# Fitting a minibinder to the helices and loops of uridylate kinase

This site on uridylate kinase from the Parcubacteria group posed a problem of mixed chemistry. Its helices and loops presented greasy aliphatic and aromatic side chains alongside charged ones. A binder had to cover the nonpolar surface without stripping polar groups of water and leaving them unpartnered.

Target sequence: MRILLKVSGEFFGGGEGQAIDVAKTDELARAVLAMKNEGAEIGVVVGGGNIFRKRYVEHTDVDPIIADYMGITATIINGLLLWDRLRVAGGEAVLQSAWPIERVIDGVDPSSAIQAASSGKVVVFSAGTGVPYVTTDTGVVERAIDLHADVIVKATKVDGVYDKDPVNNGDAQKFETLTMADALARELEIMDKEALEKARSAGIAIRVVEFSHDNLVRVARGENIGTLVTPE

Starting design, a helical minibinder of 81 residues: SASKKLEEVPERMAKLFVDWAEQLKEVGKDDPELRKFYAEALFEIFLAMMKRLNKYNGLDDDDDEKLKEIARKIFDKAFGN

This is the structural model for those sequences.
């Protein structure tokens, strides 16, 4: 099973005012390698919110496009760190960026990404030039298409998709399965609307699970945990 | 002006890079080659960001060299002193 894993920047650090926590990145690297060791072929899209969020400049007159460039840079840093921690943990990994960095990080190349994933290497994707998508899920779906992923796995703070906010509603019900048409009609916050429509058109399902080592391993084994959001 | 805004943004981003560099220094303390690799990669990433910001603001190559010098000083202070 080929998985595109989306990991937000919060799982790289941010506790105690630190932008980066290398120990948390090591935990993530070990979890990703554990998924691979279950026989899954893994691509990872990293976020950057632990390093930069647009709210850091919201009380300034910084141009929104500049803020997007800062966000892209943050994802590149996290991608480089994860790639390195994967190798330190004994895994094989390649790093591709939609914003290539000469002599450091190659651009996105779908053919080489597929070949790397098929050969048991983890493919780490980070942001590049031209498209602001640090906080959008459109890039996640594009990388899933590029990789020929069977499923997008969104690892988050909650254990699935609910019909209403379970924090404020004790009668909230978790979906075991949900169509993308229903998710759009209900305006559920799974991914932004454009990303969800793109995933639906591409025929790629999205699995929403709570982030943990054990849950990622269970997903890689093909267990039905969290919520499966289906194109149909 | 756009130049002033651009300078303020790189300084705030540079502070985050310095904090990140210090944290990596602790991770790589037992592996000098790994620490050197992080420092070099961080410098190239920061420089690439600064060059793109300069292009967005219409600044020429002379400003890129000034930004390279600033980025080098920041990273030398954090990694090589």
């Amino acid at each position: 099973m080929r998985i595109l894993l989306k990991v937000s920047g919060e799982f790289f650090g941010g506790g105690e005012g630190q932008a980066i926590d290398v120990a948390k990145t090591d935990e993530l690297a070990r979890a990703v390698l554990a998924m691979k060791n279950e026989g899954a072929e893994i691509g990872v899209v990293v976020g950057g919110g632990n390093i930069f969020r647009k709210r850091y400049v919201e009380h300034t007159d910084v141009d929104p496009i500049i803020a997007d460039y800062m966000g892209i840079t943050a994802t590149i840093i996290n991608g480089l760190l994860l790639w390195d921690r994967l190798r330190v943990a004994g895994g094989e990994a390649v790093l591709q960026s939609a914003w290539p960095i000469e002599r450091v990080i190659d651009g996105v190349d779908p053919s080489s990404a597929i070949q790397a994933a098929s050969s048991g290497k983890v493919v780490v994707f980070s942001a590049g030039t031209g498209v602001p998508y640090v906080t959008t899920d459109t890039g996640v779906v594009e990388r899933a298409i590029d990789l020929h992923a069977d499923v997008i796995v969104k690892a988050t703070k909650v254990d699935g998709v609910y019909d209403k906010d379970p924090v404020n509603n004790g009668d909230a019900q978790k979906f075991e399965t949900l169509t993308m048409a229903d998710a759009l009609a209900r305006e559920l916050e799974i991914m932004d609307k454009e990303a969800l429509e793109k995933a639906r058109s591409a025929g790629i399902a999205i699995r929403v699970v709570e982030f943990s080592h054990d849950n990622l391993v269970r997903v890689a084994r093909g267990e039905n945990i969290g919520t499966l959001v289906t194109p149909e | 002006s756009a130049s002033k805004k651009l300078e303020e943004v790189p300084e705030r981003m540079a502070k985050l890079f310095v904090d990140w560099a210090e944290q990596l220094k602790e991770v790589g303390k037992d592996d000098p080659e790994l620490r050197k690799f992080y420092a070099e990669a961080l410098f190239e990433i920061f420089l690439a960001m600064m060059k793109r910001l300069n292009k967005y603001n219409g600044l020429d190559d002379d400003d890129d060299e000034k930004l390279k010098e600033i980025a080098r000083k920041i990273f030398d202070k954090a990694f090589g002193n």

All structures and outcomes here were computed, and none was measured. Each variant was built on the best design so far, the incumbent, and compared with it. Substitutions were always in the binder.

## 1. Y38→D

Due to Y38→D, the predicted interaction was undermined, and the starting design remained the incumbent. The substitution traded an aromatic ring on helix 2 for a short carboxylate. Neither design could be placed reliably on the target, so contacts could not explain the result.

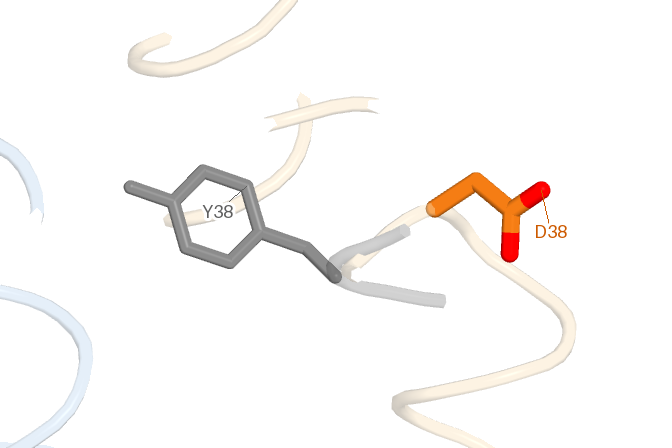
Y38→D, with the old binder laid onto the new pose, the old side chain gray and the new one orange; target residues, blue in other close-ups, were too distant to draw. Dashes in these pictures mark polar contacts in a single prediction; the text goes by what most predictions agree on, which may be fewer bonds.

## 2. A48→T

With A48→T, modelled binding came out stronger, and the variant became the incumbent. The binder now had a credible pose, with T48 on helix 2 resting against target I101. Threonine's branched side chain may have offered that isoleucine more surface than alanine could.

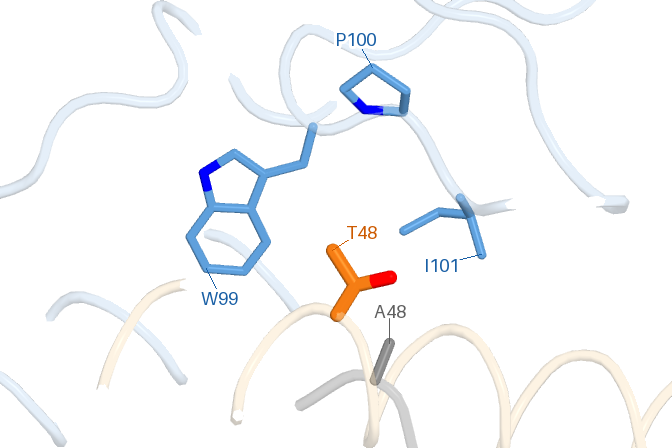
A48→T beside target W99, P100 and I101.

## 3. I45→V

The binder with I45→V was a weaker predicted hit than the incumbent and was dropped. Both side chains on helix 2 met target I76 and I101. Since the partners were unchanged, valine, one carbon smaller, probably filled the space between them less well.

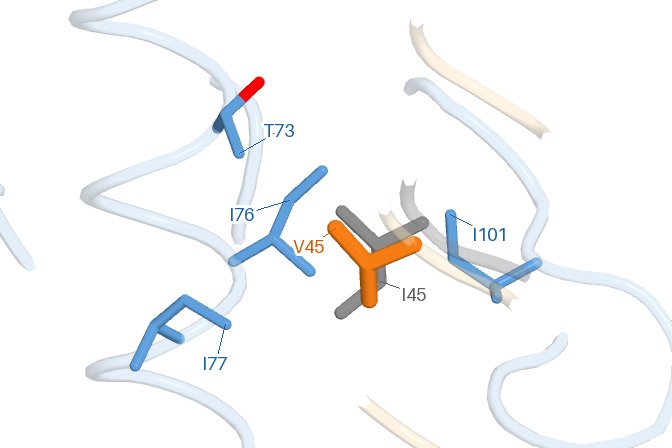
I45→V with target T73, I76, I77 and I101.

## 4. L53→I

Once L53→I went in, the incumbent was predicted to be outperformed, and the substitution was kept. Leucine on helix 2 had leaned on target Y69, whereas isoleucine met target I66. One turn along, binder Y56 gained packing against target D63 and I66 and a hydrogen bond to D63. Moving the side chain's branch point may have seated this end of the helix better.

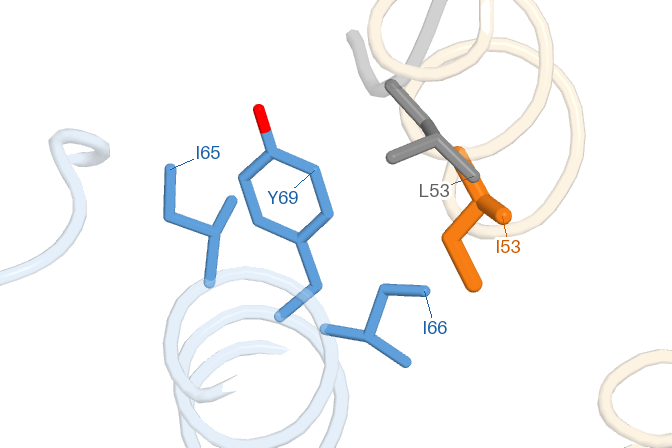
L53→I near target I65, I66 and Y69.

## 5. I74→W

After I74→W, the computed interaction was essentially undisturbed, and the incumbent stayed. Neither residue at this helix 3 position kept up any contact with the target, so the large ring apparently added nothing to the interface.

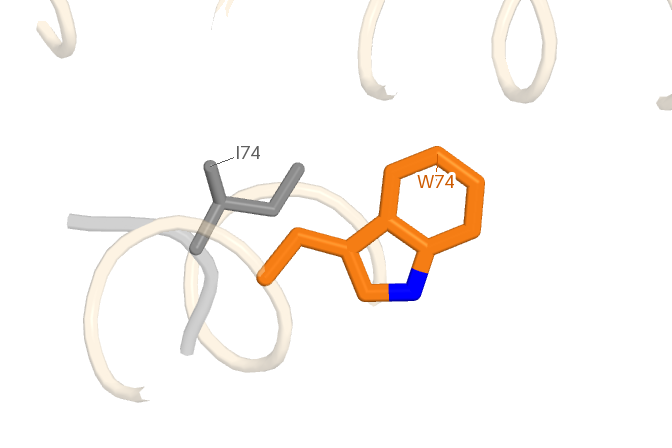
I74→W, with no target residue close enough to draw.

## 6. N57→V

With N57→V, predicted binding came out about equal, and asparagine was retained. Both residues on helix 2 only grazed target I66, which likely left valine little surface to bury. Elsewhere, binder Q23 exchanged packing on target I20 for a hydrogen bond to the backbone of target A19.

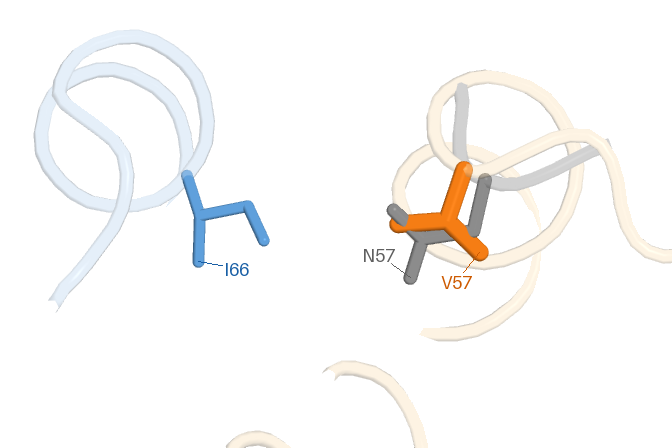
N57→V next to target I66.

## 7. F37→L

The binder with F37→L was a comparable hit in the model and was not adopted. Phenylalanine on helix 2 had lain against target L80 and W83, while leucine found no lasting partner. Binder A41 also lost target V104. The contacts did not explain why these losses were tolerated.

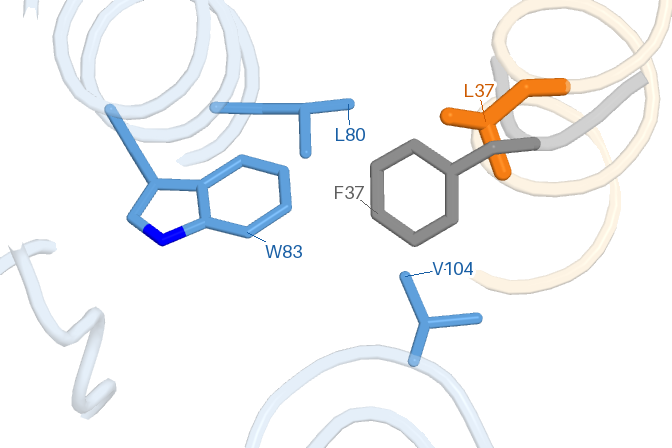
F37→L with target L80, W83 and V104.

## 8. W20→F

When W20→F was made, the incumbent was matched in predicted binding and kept its place. Tryptophan on helix 1 had covered target I77, and phenylalanine reached both target I20 and I77. A smaller aromatic ring seemed adequate for this aliphatic patch.

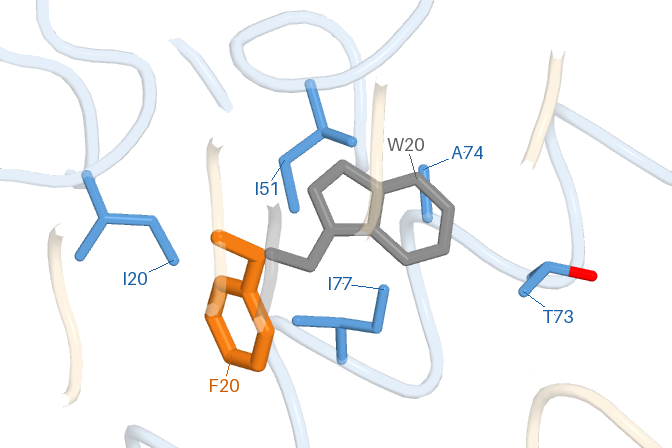
W20→F among target I20, I51, T73, A74 and I77.

## 9. L16→M

L16→M left the modelled interaction about as strong as before, so leucine stayed. It had only brushed target M70 from helix 1, whereas the longer, more flexible methionine settled against target F52 and M70. Binder Q23 again swapped packing on target I20 for a backbone hydrogen bond to target A19. The extra contact brought no evident benefit.

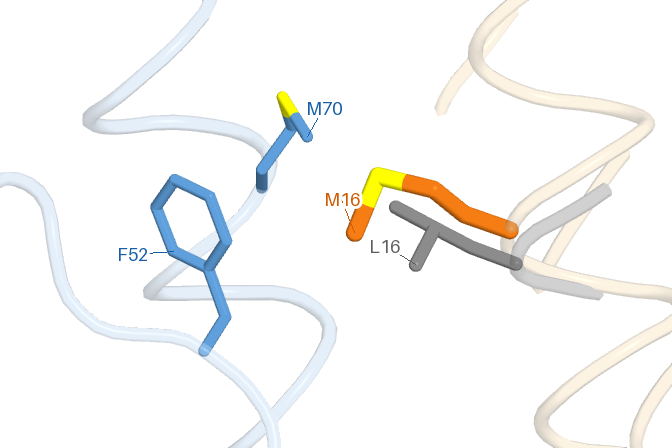
L16→M beside target F52 and M70.

## 10. V9→I/W20→Y/Q23→E/T48→A

With V9→I/W20→Y/Q23→E/T48→A, predicted binding came out weaker, and the set was discarded. On helix 1, position 9 still touched target I66, and Y20 added target A19 and I51 to the existing I77 contact. Binder Q23 had packed against target I20 and hydrogen-bonded to its backbone, but E23 merely skimmed that loop.

On helix 2, threonine's packing against target I101 gave way to alanine's glancing contact with target W99 and I101. Binder A41 lost target V104, although binder E8 also escaped the like charge of target D61. Looser contact at positions 23 and 48 was a plausible cause, but no single substitution could be blamed.

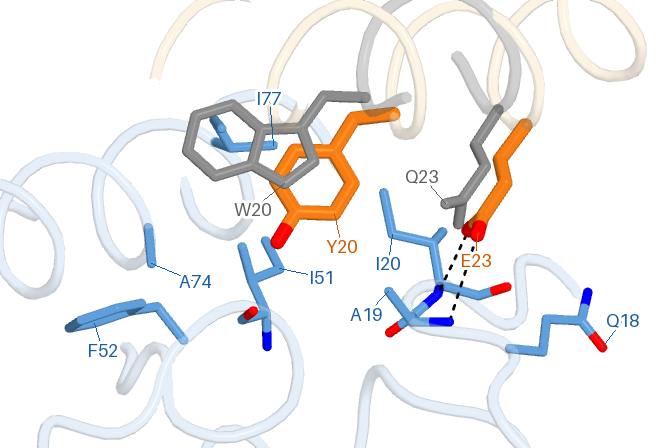
W20→Y and Q23→E with target residues including Q18, A19, I20, I51 and I77.

## 11. V27→A/Y38→R/R52→V/I53→M

The binder with V27→A/Y38→R/R52→V/I53→M was a far weaker predicted hit and was rejected. In the incumbent, V27 on helix 1 had touched target V22. On helix 2, Y38 had covered target L80 and D84 and hydrogen-bonded to the latter, R52 had lain along target Y69 and W99, and I53 had met target I66.

The variant had no dependable pose at all. Shrinking two side chains and reshaping two others probably removed too much support at once, though their individual shares remained unknown.

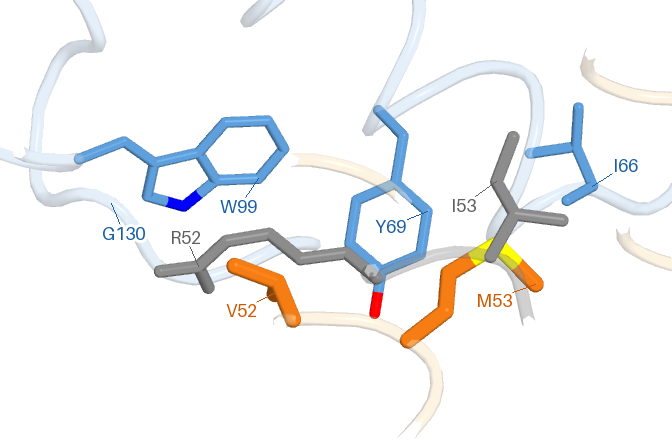
R52→V and I53→M with target I66, Y69, W99 and G130.

## 12. Q23→E/L34→R/F37→M/M49→L

Once Q23→E/L34→R/F37→M/M49→L went in, the incumbent was outperformed in the model, and all four were carried forward. On helix 1, E23 hydrogen-bonded to the backbone of both target A19 and I20, where glutamine had bonded only to I20. A carboxylate is well suited to accepting such bonds from neighbouring backbone NH groups.

On helix 2, L34 had scarcely reached target D84, but R34 formed a salt bridge with it, despite the nearby positive charge of target R85. Binder M37 kept target W83 and traded L80 for D84, while L49 added target Y69 and W99 to methionine's T73 contact.

Elsewhere, binder L42 gained target I77, binder V9 and A41 lost their packing, and binder E8 left the vicinity of target D61. The credit belonged to the set, especially as E23 had also appeared in the weaker variant 10.

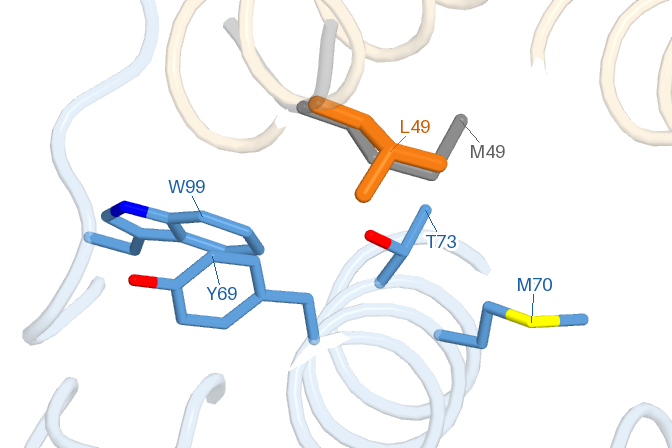
M49→L among target Y69, M70, T73 and W99.

## 13. W20→Y

After W20→Y, the predicted interaction was largely undisturbed, and tryptophan was retained. Tyrosine preserved packing on target I51 and I77 and added target I20, while binder I45 gained target I77. Together with variant 8, this suggested that several aromatic rings could serve here.

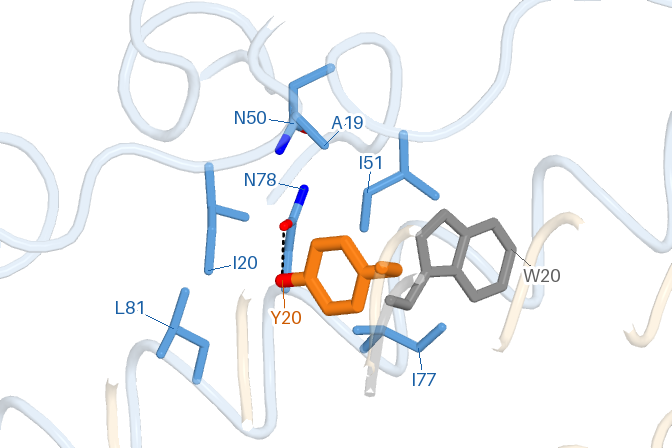
W20→Y with target residues including I20, I51 and I77.

## 14. R34→Y

With R34→Y, computed binding came out weaker, so arginine stayed. Tyrosine replaced the salt bridge and packing at target D84 with a hydrogen bond. Binder V9 gained target I66 and M70, and binder M13 gained target T73, but binder L24, M37 and L42 lost target I20, D84 and I77, respectively. The charge pair probably mattered, though the wider rearrangement may have contributed.

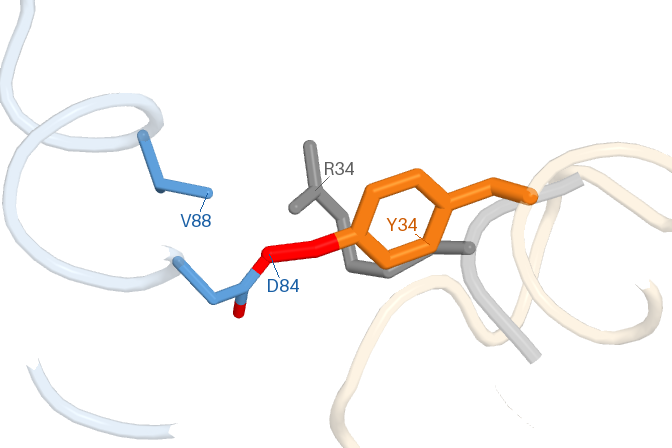
R34→Y near target D84 and V88.

## 15. K25→M

The binder with K25→M was a stronger predicted hit and became the incumbent. Neither side chain at this helix 1 position engaged the target consistently. Binder L49 gained target M70 and binder L42 lost target I77, but these shifts did not clearly explain the improvement.

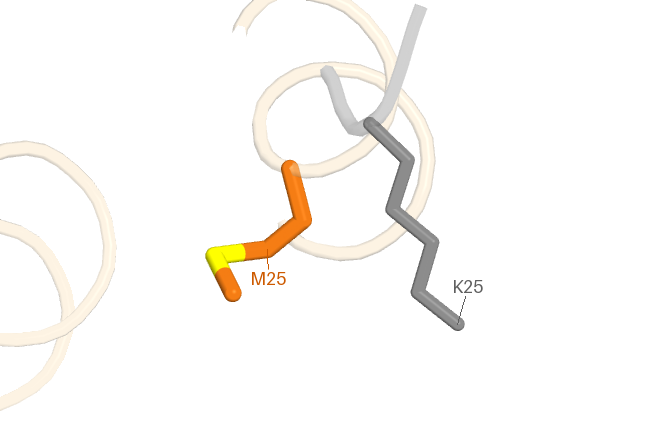
K25→M, with no target residue near enough to show.

## 16. I53→Y

When I53→Y was made, the incumbent remained the better predicted binder and was kept. Tyrosine still met target I66, and binder E23 gained packing on target I20. However, binder Y56 lost its hydrogen bond to target D63 and its packing on D63 and I66. Those contacts had arrived with isoleucine in variant 4, suggesting that position 53 acted partly by positioning its neighbour.

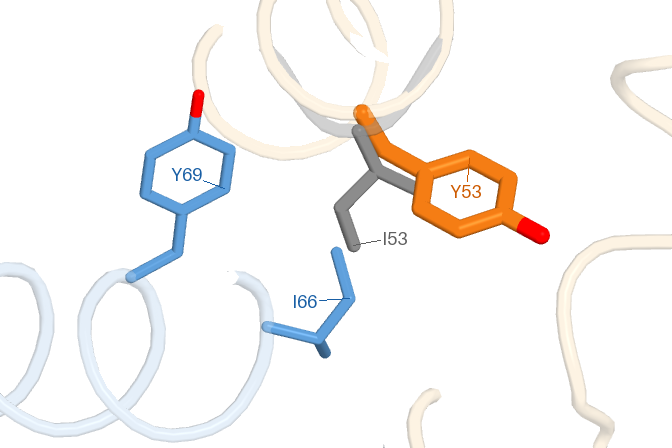
I53→Y beside target I66 and Y69.

## What this target wanted

The best design was variant 15, carrying Q23→E/K25→M/L34→R/F37→M/A48→T/M49→L/L53→I. It was predicted to bind far better than the start, with a confidently modelled interface.

Final sequence: SASKKLEEVPERMAKLFVDWAEELMEVGKDDPERRKMYAEALFEIFLTLMKRINKYNGLDDDDDEKLKEIARKIFDKAFGN

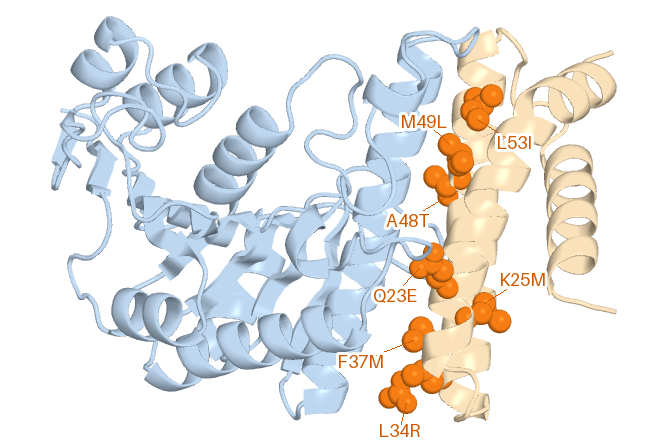
The final complex, with the target pale blue, the binder pale orange and side chains that differ from the start as orange spheres.

The predictions favored a nonpolar face built from binder helices 1 and 2. On helix 1, an aromatic residue at position 20 covered target I51 and I77, flanked by binder M13, F17, L24 and V27. Helix 2 did best with isoleucine at 45 and threonine at 48 against target I101, and isoleucine at 53 against target I66. Binder Y38, L49 and R52 supplied further packing.

Around that face, the favored design paired polar groups: binder E23 with the backbone of target A19 and I20, binder R34 and Y38 with target D84, and binder Y56 with target D63. Binder R12 and E44, never varied, formed salt bridges with target D61 and R103. Methionine was preferred to lysine at 25 for reasons that stayed unclear.

The predictions argued against valine at 45, aspartate at 38, tyrosine at 34 or 53, and stripping the contacts of positions 27, 38, 52 and 53 together. Extra nonpolar surface at 57 or 74, where the binder hardly met the target, earned nothing.